# Editing a nanobody against a Marinobacter Tdi1-domain protein

A phenylalanine sits in a helix of the target, close to an arginine and a methionine and beside a strand bearing valine and leucine. This patch belongs to a T6SS immunity protein Tdi1 domain-containing protein from Marinobacter, and the sequence used may be just one domain of it. All structures and binding effects described here were computed, not measured.

Target sequence: MRFEEKYKLTDQPEPSEAAFAKFAKDSRWKELVAGVYDSGIFTLCDTSFDNSSLASWDWLIGKETILIGYLAWGDFIYISIEQREIFLVIVQEGGKVSLGDNLESVFDYNLAAERFYSKMMLPDKFKRIQAHLGALSYGQCFIHSPWPMLGNPERDENYRKGNFTEYVDLVGQSWPQLRS

Starting nanobody sequence: QVQLVESGGGVVQPGRSLRLSCAASGSTDLITIMGWYRQAPGKQRELVASIGSSGRNTNYADSVKGRFTISRDNSKNTMYLQMNSLKPEDTAVYYCYAKQAVLERGSLPGTEDYWGQGTQVTVSS

Backbone model:
């Protein structure tokens, strides 16, 4: 199942831009719009999105990366240029998992796969949080305060909307201080 | 919890064709890469071909380019290797390989590797 068959665009940045303009050599990728999908369950980034916030993650992801998008929870998907591989970072766990080595696998299969949807997107939790906080805008994610990585239990009432870039930069800086 | 079962090996004459199959069973969601490796007697296991989850992104060893074609049918959880113009140098045990994304919250995410038991391909005149 293609990404755009499962997820629906609900908001987009100004100006509107194709998400993969740097890579777009065929019509499918030129038509995939950067923006907020399903009220923020997933946000697809464009080339103008500030990638400098990922520098704090160099210890995990390296330096030559391209941000593709992120989940409601701030977990993000990037291309490693050196490894020629696509990864998901789970930010509150400080780890990554490979999603394969090409965009077709990610957008024609992986992001719409049932286990990815149920285990990573967390649609039931998303619906609960969105009911209280509203839909996410471009550049926003849901942030649990205090951070679970510091030993705090997760509670729905502890979520707020926040800036994705600022959040992931702070979390990326914090992991080297915490790891043993 | 992925099991890989190869089939389609056998003995053939040079210049003939074989088609290998690898059926994946169990918890087969998010198998991000599948591939074929082979090991000839006295040699190290080498990559023959690999294919991504979309079924379109393929990679081949130089020694098999133009002769072998990898394909993947996600509806059957099965991967294929079409081997044409077989040479004695292609004689080996062929192993199915799969890489799966392990997506868990509350534990470190990771990748699991799975291997089949192997199927013998013998090309002899």
């Amino acid at each position: 199942m293609r990404f755009e068959e499962k997820y629906k665009l609900t908001d987009q940045p100004e100006p509107s831009e194709a998400a993969f303009a740097k890579f777009a050599k065929d019509s499918r990728w030129k038509e995939l719009v950067a923006g907020v999908y399903d009220s923020g369950i997933f946000t697809l980034c464009d080339t103008s999105f500030d990638n400098s916030s990922l520098a704090s993650w160099d210890w995990l992801i390296g330096k030559e990366t391209i941000l593709i998008g992120y989940l409601a929870w701030g977990d993000f998907i990037y291309i490693s240029i050196e490894q020629r591989e696509i990864f998901l970072v789970i930010v509150q766990e400080g780890g990554k998992v490979s999603l394969g080595d090409n965009l077709e696998s990610v957008f024609d299969y992986n992001l719409a796969a049932e286990r990815f949807y149920s285990k990573m997107m967390l649609p039931d939790k998303f619906k609960r949080i969105q009911a209280h906080l509203g839909a996410l805008s471009y550049g926003q994610c849901f942030i649990h305060s205090p951070w679970p990585m510091l030993g705090n239990p997760e509670r729905d009432e502890n979520y707020r909307k926040g800036n994705f870039t600022e959040y992931v930069d702070l979390v990326g800086q914090s992991w080297p201080q915490l790891r043993s | 919890q992925v099991q890989l079962v190869e089939s389609g090996g056998g003995v053939v004459q040079p210049g003939r064709s074989l088609r290998l199959s690898c059926a994946a069973s169990g918890s087969t969601d998010l198998i991000t890469i599948m591939g074929w490796y082979r090991q000839a007697p006295g040699k190290q296991r080498e990559l023959v071909a690999s294919i991504g989850s979309s079924g379109r992104n393929t990679n081949y060893a130089d020694s098999v380019k133009g002769r072998f074609t990898i394909s993947r049918d996600n509806s059957k959880n099965t991967m294929y290797l079409q081997m044409n113009s077989l040479k004695p140098e292609d004689t080996a045990v062929y192993y199915c390989y799969a890489k799966q994304a392990v997506l868990e919250r509350g534990s470190l995410p990771g990748t699991e590797d799975y291997w089949g038991q192997g199927t013998q391909v013998t090309v002899s005149s």

The binder was a 125-residue nanobody, numbered sequentially rather than by an antibody scheme, and all three of its CDR loops met the target in the starting model. Each round made one edit to the working design, meaning the best design so far, and was judged against it.

## Round 1: T32S

According to the prediction, T32S in CDR1 made the binder worse at holding the target. The binder's Thr32 had rested against Leu99 on a target strand, whereas serine only grazed the target's Ser98, Leu99 and Gly100. Serine keeps the hydroxyl but lacks threonine's methyl group, which probably supplied useful nonpolar contact. Thr32 stayed.

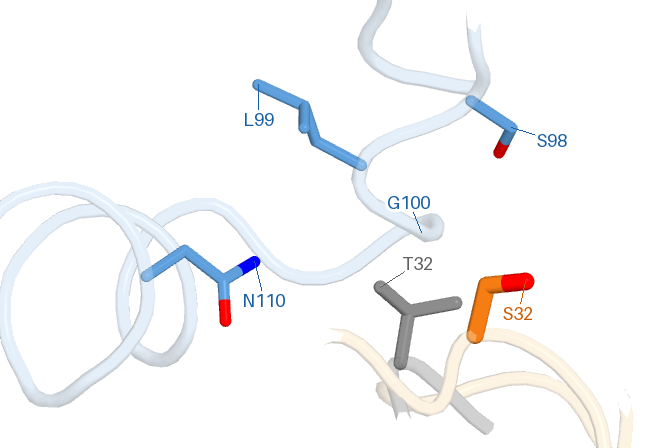
T32S beside the target's Ser98, Leu99, Gly100 and Asn110, with the old side chain gray, the new one orange and target residues blue. Here and below, any dashes link polar atoms that lie close in one sampled model; the text goes by what most predictions agree on, which may be fewer bonds.

## Round 2: T111Q

T111Q in CDR3 left predicted binding about the same. Threonine had brushed the target's Val97 and Ser98, and the longer glutamine settled against Ser98. Elsewhere, the binder's Asp29 gained a salt bridge to target Arg115, while its Ser53 lost a hydrogen bond to target Asn110. These changes may have offset each other, and the edit was not kept.

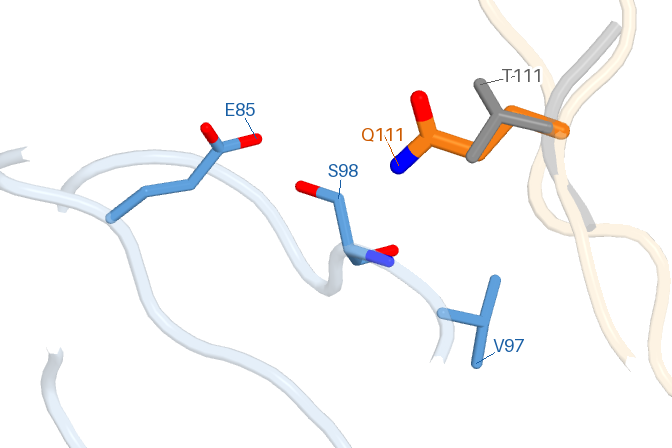
T111Q with the target's Glu85, Val97 and Ser98.

## Round 3: G52L

With G52L in CDR2, computed binding deteriorated sharply. The binder's Gly52 had lain just within reach of the target's Asn102 and Ser105, and the leucine variant could not be placed reliably on the target. Glycine needs little room and permits unusual backbone angles, so leucine may have crowded or distorted the loop. Gly52 remained.

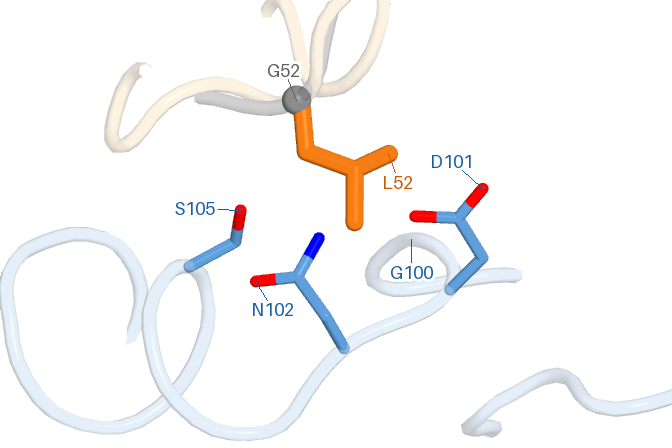
G52L laid onto the earlier design's pose, near the target's Gly100, Asp101, Asn102 and Ser105.

## Round 4: L30F

What L30F in CDR1 did to predicted binding was improve it. Leucine had touched the target's Asn110, Ala113, Arg115 and Phe116. Phenylalanine lay against Leu99, Asn110 and Phe116, and its backbone formed a hydrogen bond to Asn110. The broad ring plausibly bridged the nonpolar faces of strand and helix better than leucine could.

The whole pose shifted too. The binder's Asp29 gained a salt bridge to target Arg115, its Thr32 reached target Gly100, and its Ser53 let go of target Ser105. The benefit may therefore have come partly from this reseating. The variant became the working design.

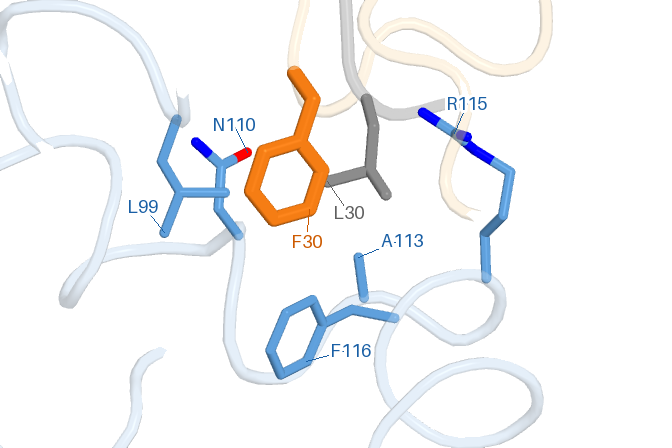
L30F among the target's Leu99, Asn110, Ala113, Arg115 and Phe116.

## Round 5: K99V

Introducing K99V in CDR3 brought a large decline in predicted binding. Neither lysine nor valine made lasting contact with the target, so direct contacts did not explain it. The binder's Ala101 did lose its backbone hydrogen bond to target Arg115, suggesting that Lys99 helped shape the loop. The lysine was retained.

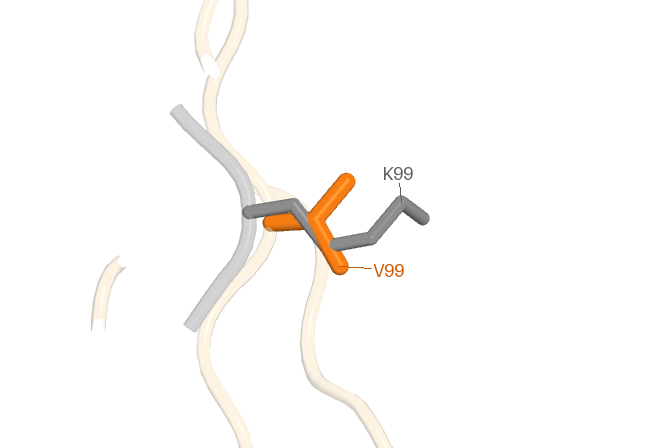
K99V, with no target residue close enough to be drawn.

## Round 6: D29L

The model rated the binder no better or worse at holding the target with D29L in CDR1. Aspartate had touched the target's Ala113 and held Arg115 through a salt bridge and a backbone hydrogen bond, while leucine merely skimmed Ala113. New contacts from the binder's Phe30, Thr32 and Pro109 may have compensated. The salt bridge appeared dispensable, but without a gain, Asp29 stayed.

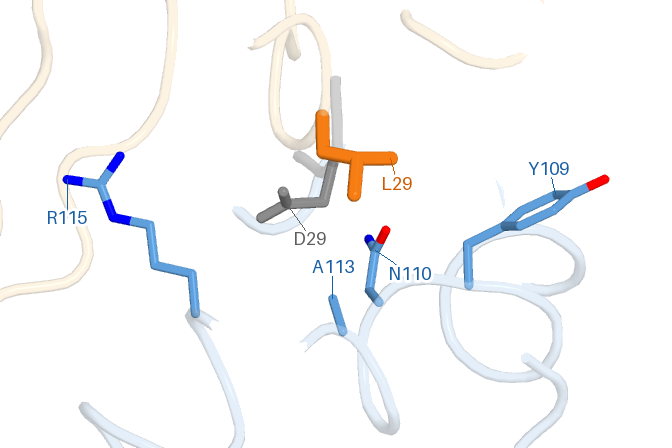
D29L near the target's Tyr109, Asn110, Ala113 and Arg115.

## Round 7: S53R

S53R in CDR2 greatly weakened modelled binding. In the shifted pose, the binder's Ser53 used both backbone and hydroxyl to hydrogen-bond with the target loop at Asp101 and Asn102. With arginine, no dependable binding arrangement emerged. A positive charge might seem suited to an aspartate, but such close bonding probably left no room for a long side chain. The edit was discarded.

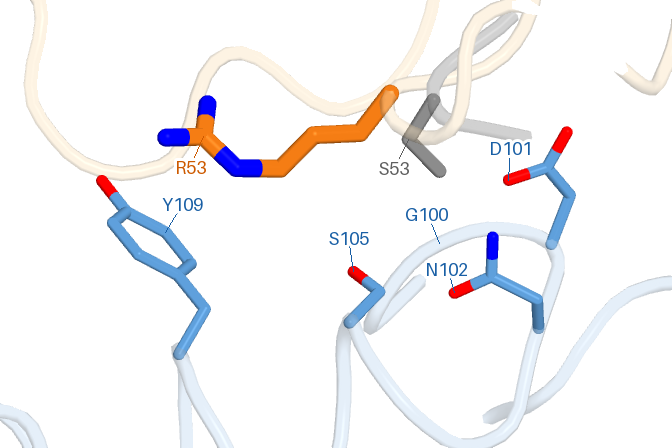
S53R with the target's Gly100, Asp101, Asn102, Ser105 and Tyr109.

## Round 8: R105N

Under R105N in CDR3, predicted binding fell far below that of the working design. The binder's Arg105 had formed a salt bridge with target Asp75, hydrogen-bonded to the backbone of Met120 and lain along Met120 and Leu122. The asparagine variant's placement was uncertain. Being short and neutral, asparagine presumably offered neither the reach nor the charge this site favored, and Arg105 was kept.

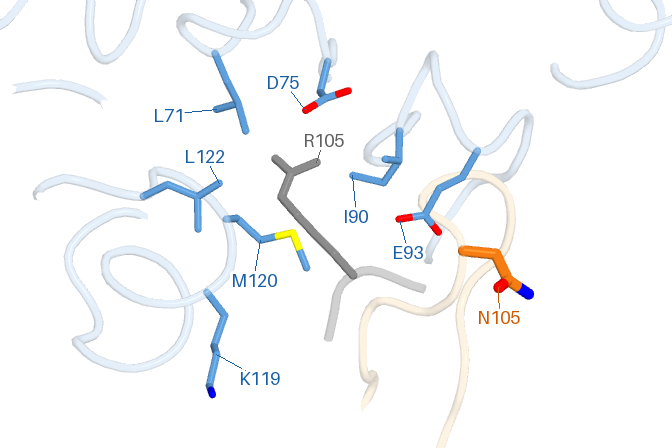
R105N laid onto the earlier design's pose, with target residues including Asp75, Glu93, Lys119, Met120 and Leu122.

## Round 9: S54R

The effect of S54R in CDR2 was a steep reduction in computed binding. The binder's Ser54 had nestled against the target's Asp101 and Asn102, hydrogen-bonding to Asp101 through backbone and side chain. The arginine variant yielded no trustworthy model of the complex, perhaps because it could not reproduce those short-range bonds. The working design was unchanged.

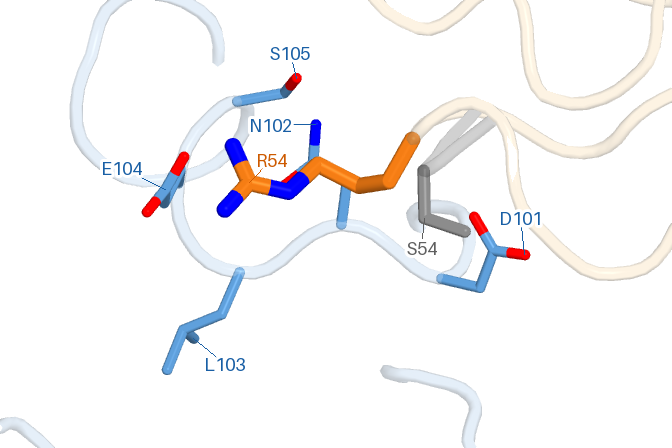
S54R laid onto the earlier design's pose, beside the target's Asp101 through Ser105.

## Round 10: L103N

Putting L103N into CDR3 produced a major drop in expected binding. The binder's Leu103 had leaned on the target's Arg115 and Phe116, and the asparagine variant found no convincing position. Asparagine is close to leucine in size, but its polar amide was probably a poor partner for an aromatic ring and the hydrocarbon stem of an arginine. Leu103 stayed.

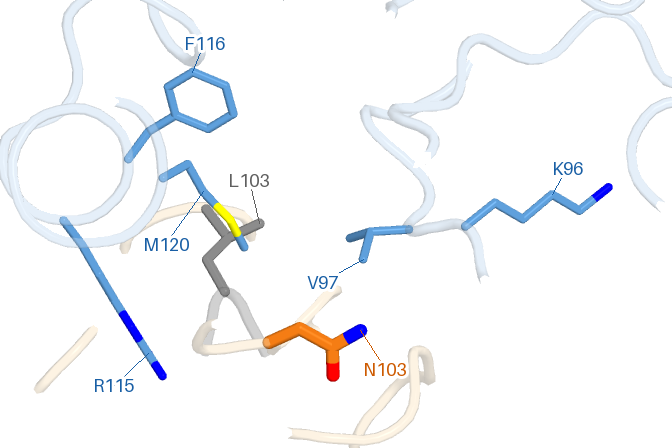
L103N near the target's Lys96, Val97, Arg115, Phe116 and Met120.

## Round 11: D29F

By the prediction, D29F in CDR1 made the binder much worse at holding the target. Where aspartate had engaged the target's Ala113 and Arg115, phenylalanine left the docking unresolved. Since leucine had been tolerated here, losing the charge was unlikely to be the whole cause, and the larger, rigid ring was the likelier problem. The edit was dropped.

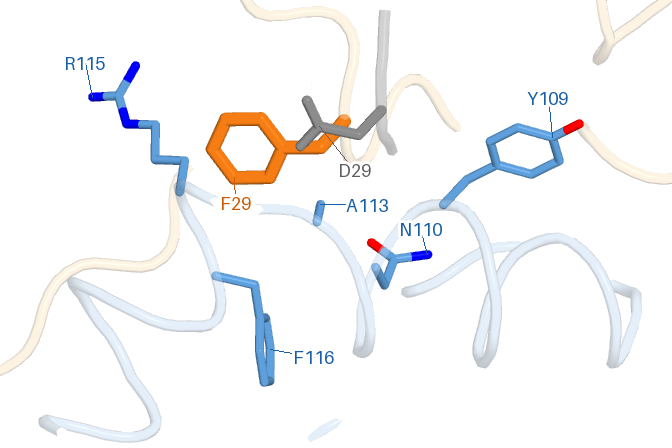
D29F with the target's Tyr109, Asn110, Ala113, Arg115 and Phe116.

## Round 12: V102P

V102P in CDR3 strengthened predicted binding. Valine had only brushed the target's Val97 and Arg115, whereas proline sat against Val97, with no other contact changes noted. Closer nonpolar contact or a more favorable loop shape could have accounted for the gain. This variant, carrying L30F+V102P, became the working design.

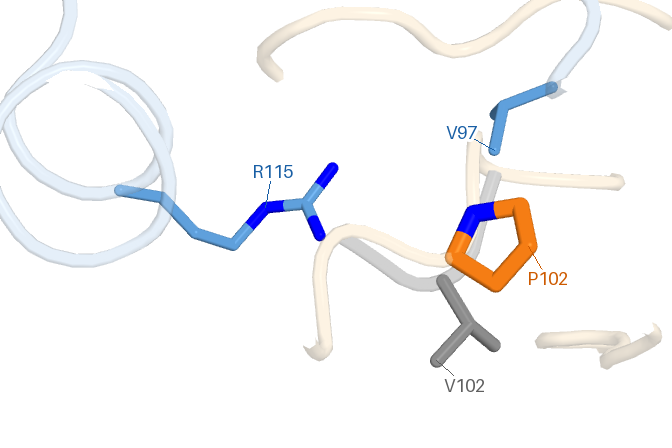
V102P beside the target's Val97 and Arg115.

## Round 13: L103F

With L103F in CDR3, modelled binding deteriorated badly. Leucine had been touching the target's Arg115, Phe116 and Met120. Phenylalanine kept Phe116 and Met120 and reached Val97 and Leu99, but left Arg115. Meanwhile, the binder's Asp29 and Phe30 lost their backbone hydrogen bonds to target Arg115 and Asn110, respectively. The ring seemed to gain its contacts by unsettling CDR1, and it was not kept.

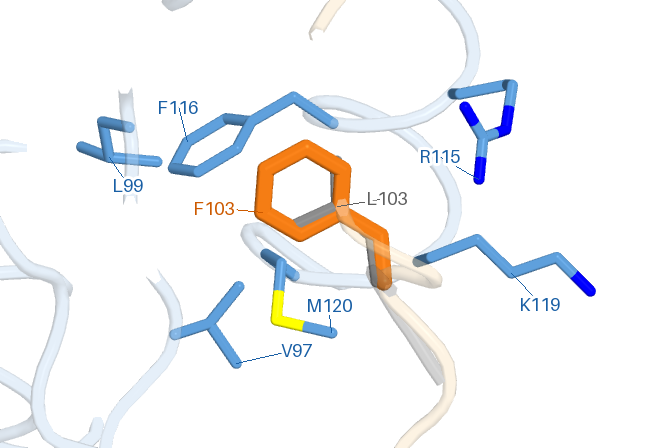
L103F among the target's Val97, Leu99, Arg115, Phe116, Lys119 and Met120.

## Round 14: L103Y

What L103Y did to predicted binding was reduce it severely. Leucine's fit against the target's Arg115, Phe116 and Met120 gave way to a complex that could not be modelled with confidence. Tyrosine likely shared phenylalanine's excess bulk while adding a hydroxyl to a largely nonpolar site. The working design kept leucine.

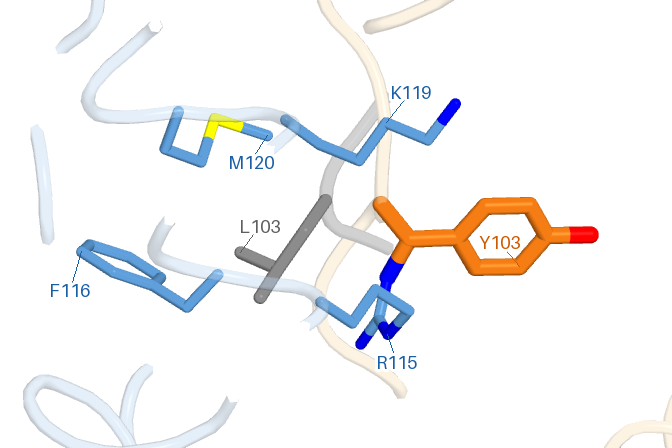
L103Y with the target's Arg115, Phe116, Lys119 and Met120.

## Round 15: S54R

Introducing S54R again, now alongside Pro102 in the binder, gave a large decline in predicted binding. Serine's bonds to target Asp101 and its contact with Asn102 disappeared, and arginine only grazed target Ser105. The binder's Phe30 also came away from target Leu99, and a new salt bridge from binder Lys99 to target Glu85 did not make up the loss. Arginine appeared to displace CDR2 from its seat, so Ser54 remained.

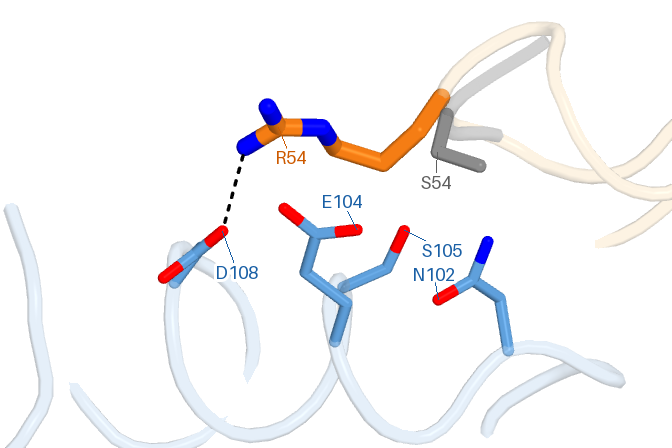
S54R with the old binder laid onto the new pose, near the target's Asn102, Glu104, Ser105 and Asp108.

## Round 16: L103A

The calculation found the binder far worse at holding the target with L103A. No reliable pose remained once leucine was trimmed to a methyl group, which probably could not span the target's Arg115, Phe116 and Met120. Smaller, larger and more polar replacements had all fared poorly, pointing to a need for both the right size and nonpolar character. Leu103 was retained.

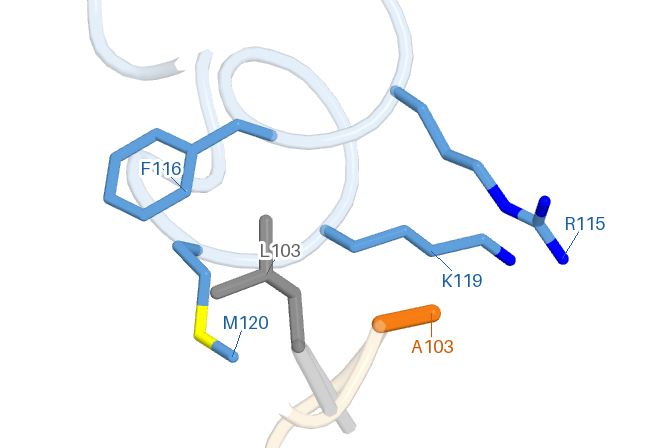
L103A near the target's Arg115, Phe116, Lys119 and Met120.

## Round 17: P102L

P102L left computed binding essentially unchanged. Proline had rested on target Val97, while leucine made only glancing contact with it. Neither that contact nor proline's rigidity therefore seemed essential. Valine's branching next to the backbone may have been the original handicap, though the contacts could not settle this. Pro102 stayed.

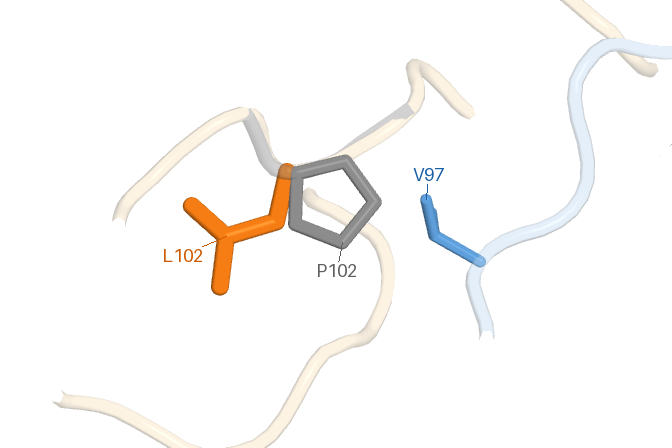
P102L beside the target's Val97.

## Round 18: S54A

With S54A in CDR2, predicted binding dropped heavily. Alanine preserved the backbone hydrogen bond to target Asp101 and the contact with Asp101 and Asn102, but lost the side-chain hydrogen bond. The binder's Asp29 also lost its backbone bond to target Arg115, and its Pro102 left target Val97. Small size alone was apparently not enough, which implicated serine's hydroxyl. The edit was not kept.

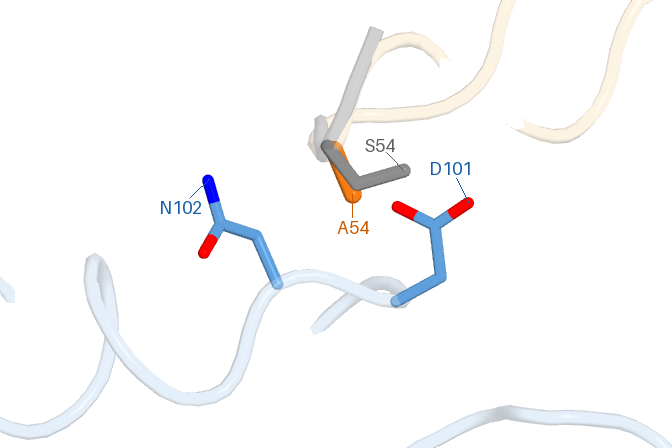
S54A with the target's Asp101 and Asn102.

## The final design

The best design carried L30F+V102P. It was predicted to bind far better than the starting nanobody, and its interface was modelled with confidence.

Final nanobody sequence: QVQLVESGGGVVQPGRSLRLSCAASGSTDFITIMGWYRQAPGKQRELVASIGSSGRNTNYADSVKGRFTISRDNSKNTMYLQMNSLKPEDTAVYYCYAKQAPLERGSLPGTEDYWGQGTQVTVSS

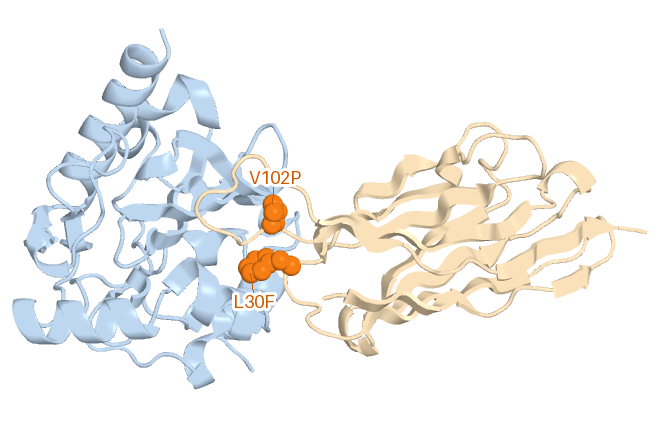
The whole final complex, with the target pale blue, the binder pale orange and the side chains that differ from the start as orange spheres.

## What this target wants from a binder

The predictions favored a closely fitted nonpolar center. The binder's Phe30 spanned target Leu99 and Phe116, its Thr32 covered Leu99, and its Leu103 fitted against Arg115, Phe116 and Met120. An aromatic ring helped at binder position 30, but was something to avoid at 29 and 103, and shrinking 32 or 103 was also costly. Near target Val97, binder position 102 did better with proline than valine, and leucine served about as well as proline.

Around that center, the models favored specific polar partners. The binder's Arg105 supplied length and positive charge for target Asp75, while its Ser53 and Ser54 supplied small hydrogen-bonding groups for the target's Asp101 and Asn102 loop. Bulky side chains at binder positions 52 to 54 were disfavored, as was removing the hydroxyl at 54. The binder's Glu104 and Glu112 paired with target Lys119 and Arg115 in the final model, though neither was tested. The charge on binder Asp29 appeared optional, whereas binder Lys99 seemed worth preserving despite having no steady contact with the target.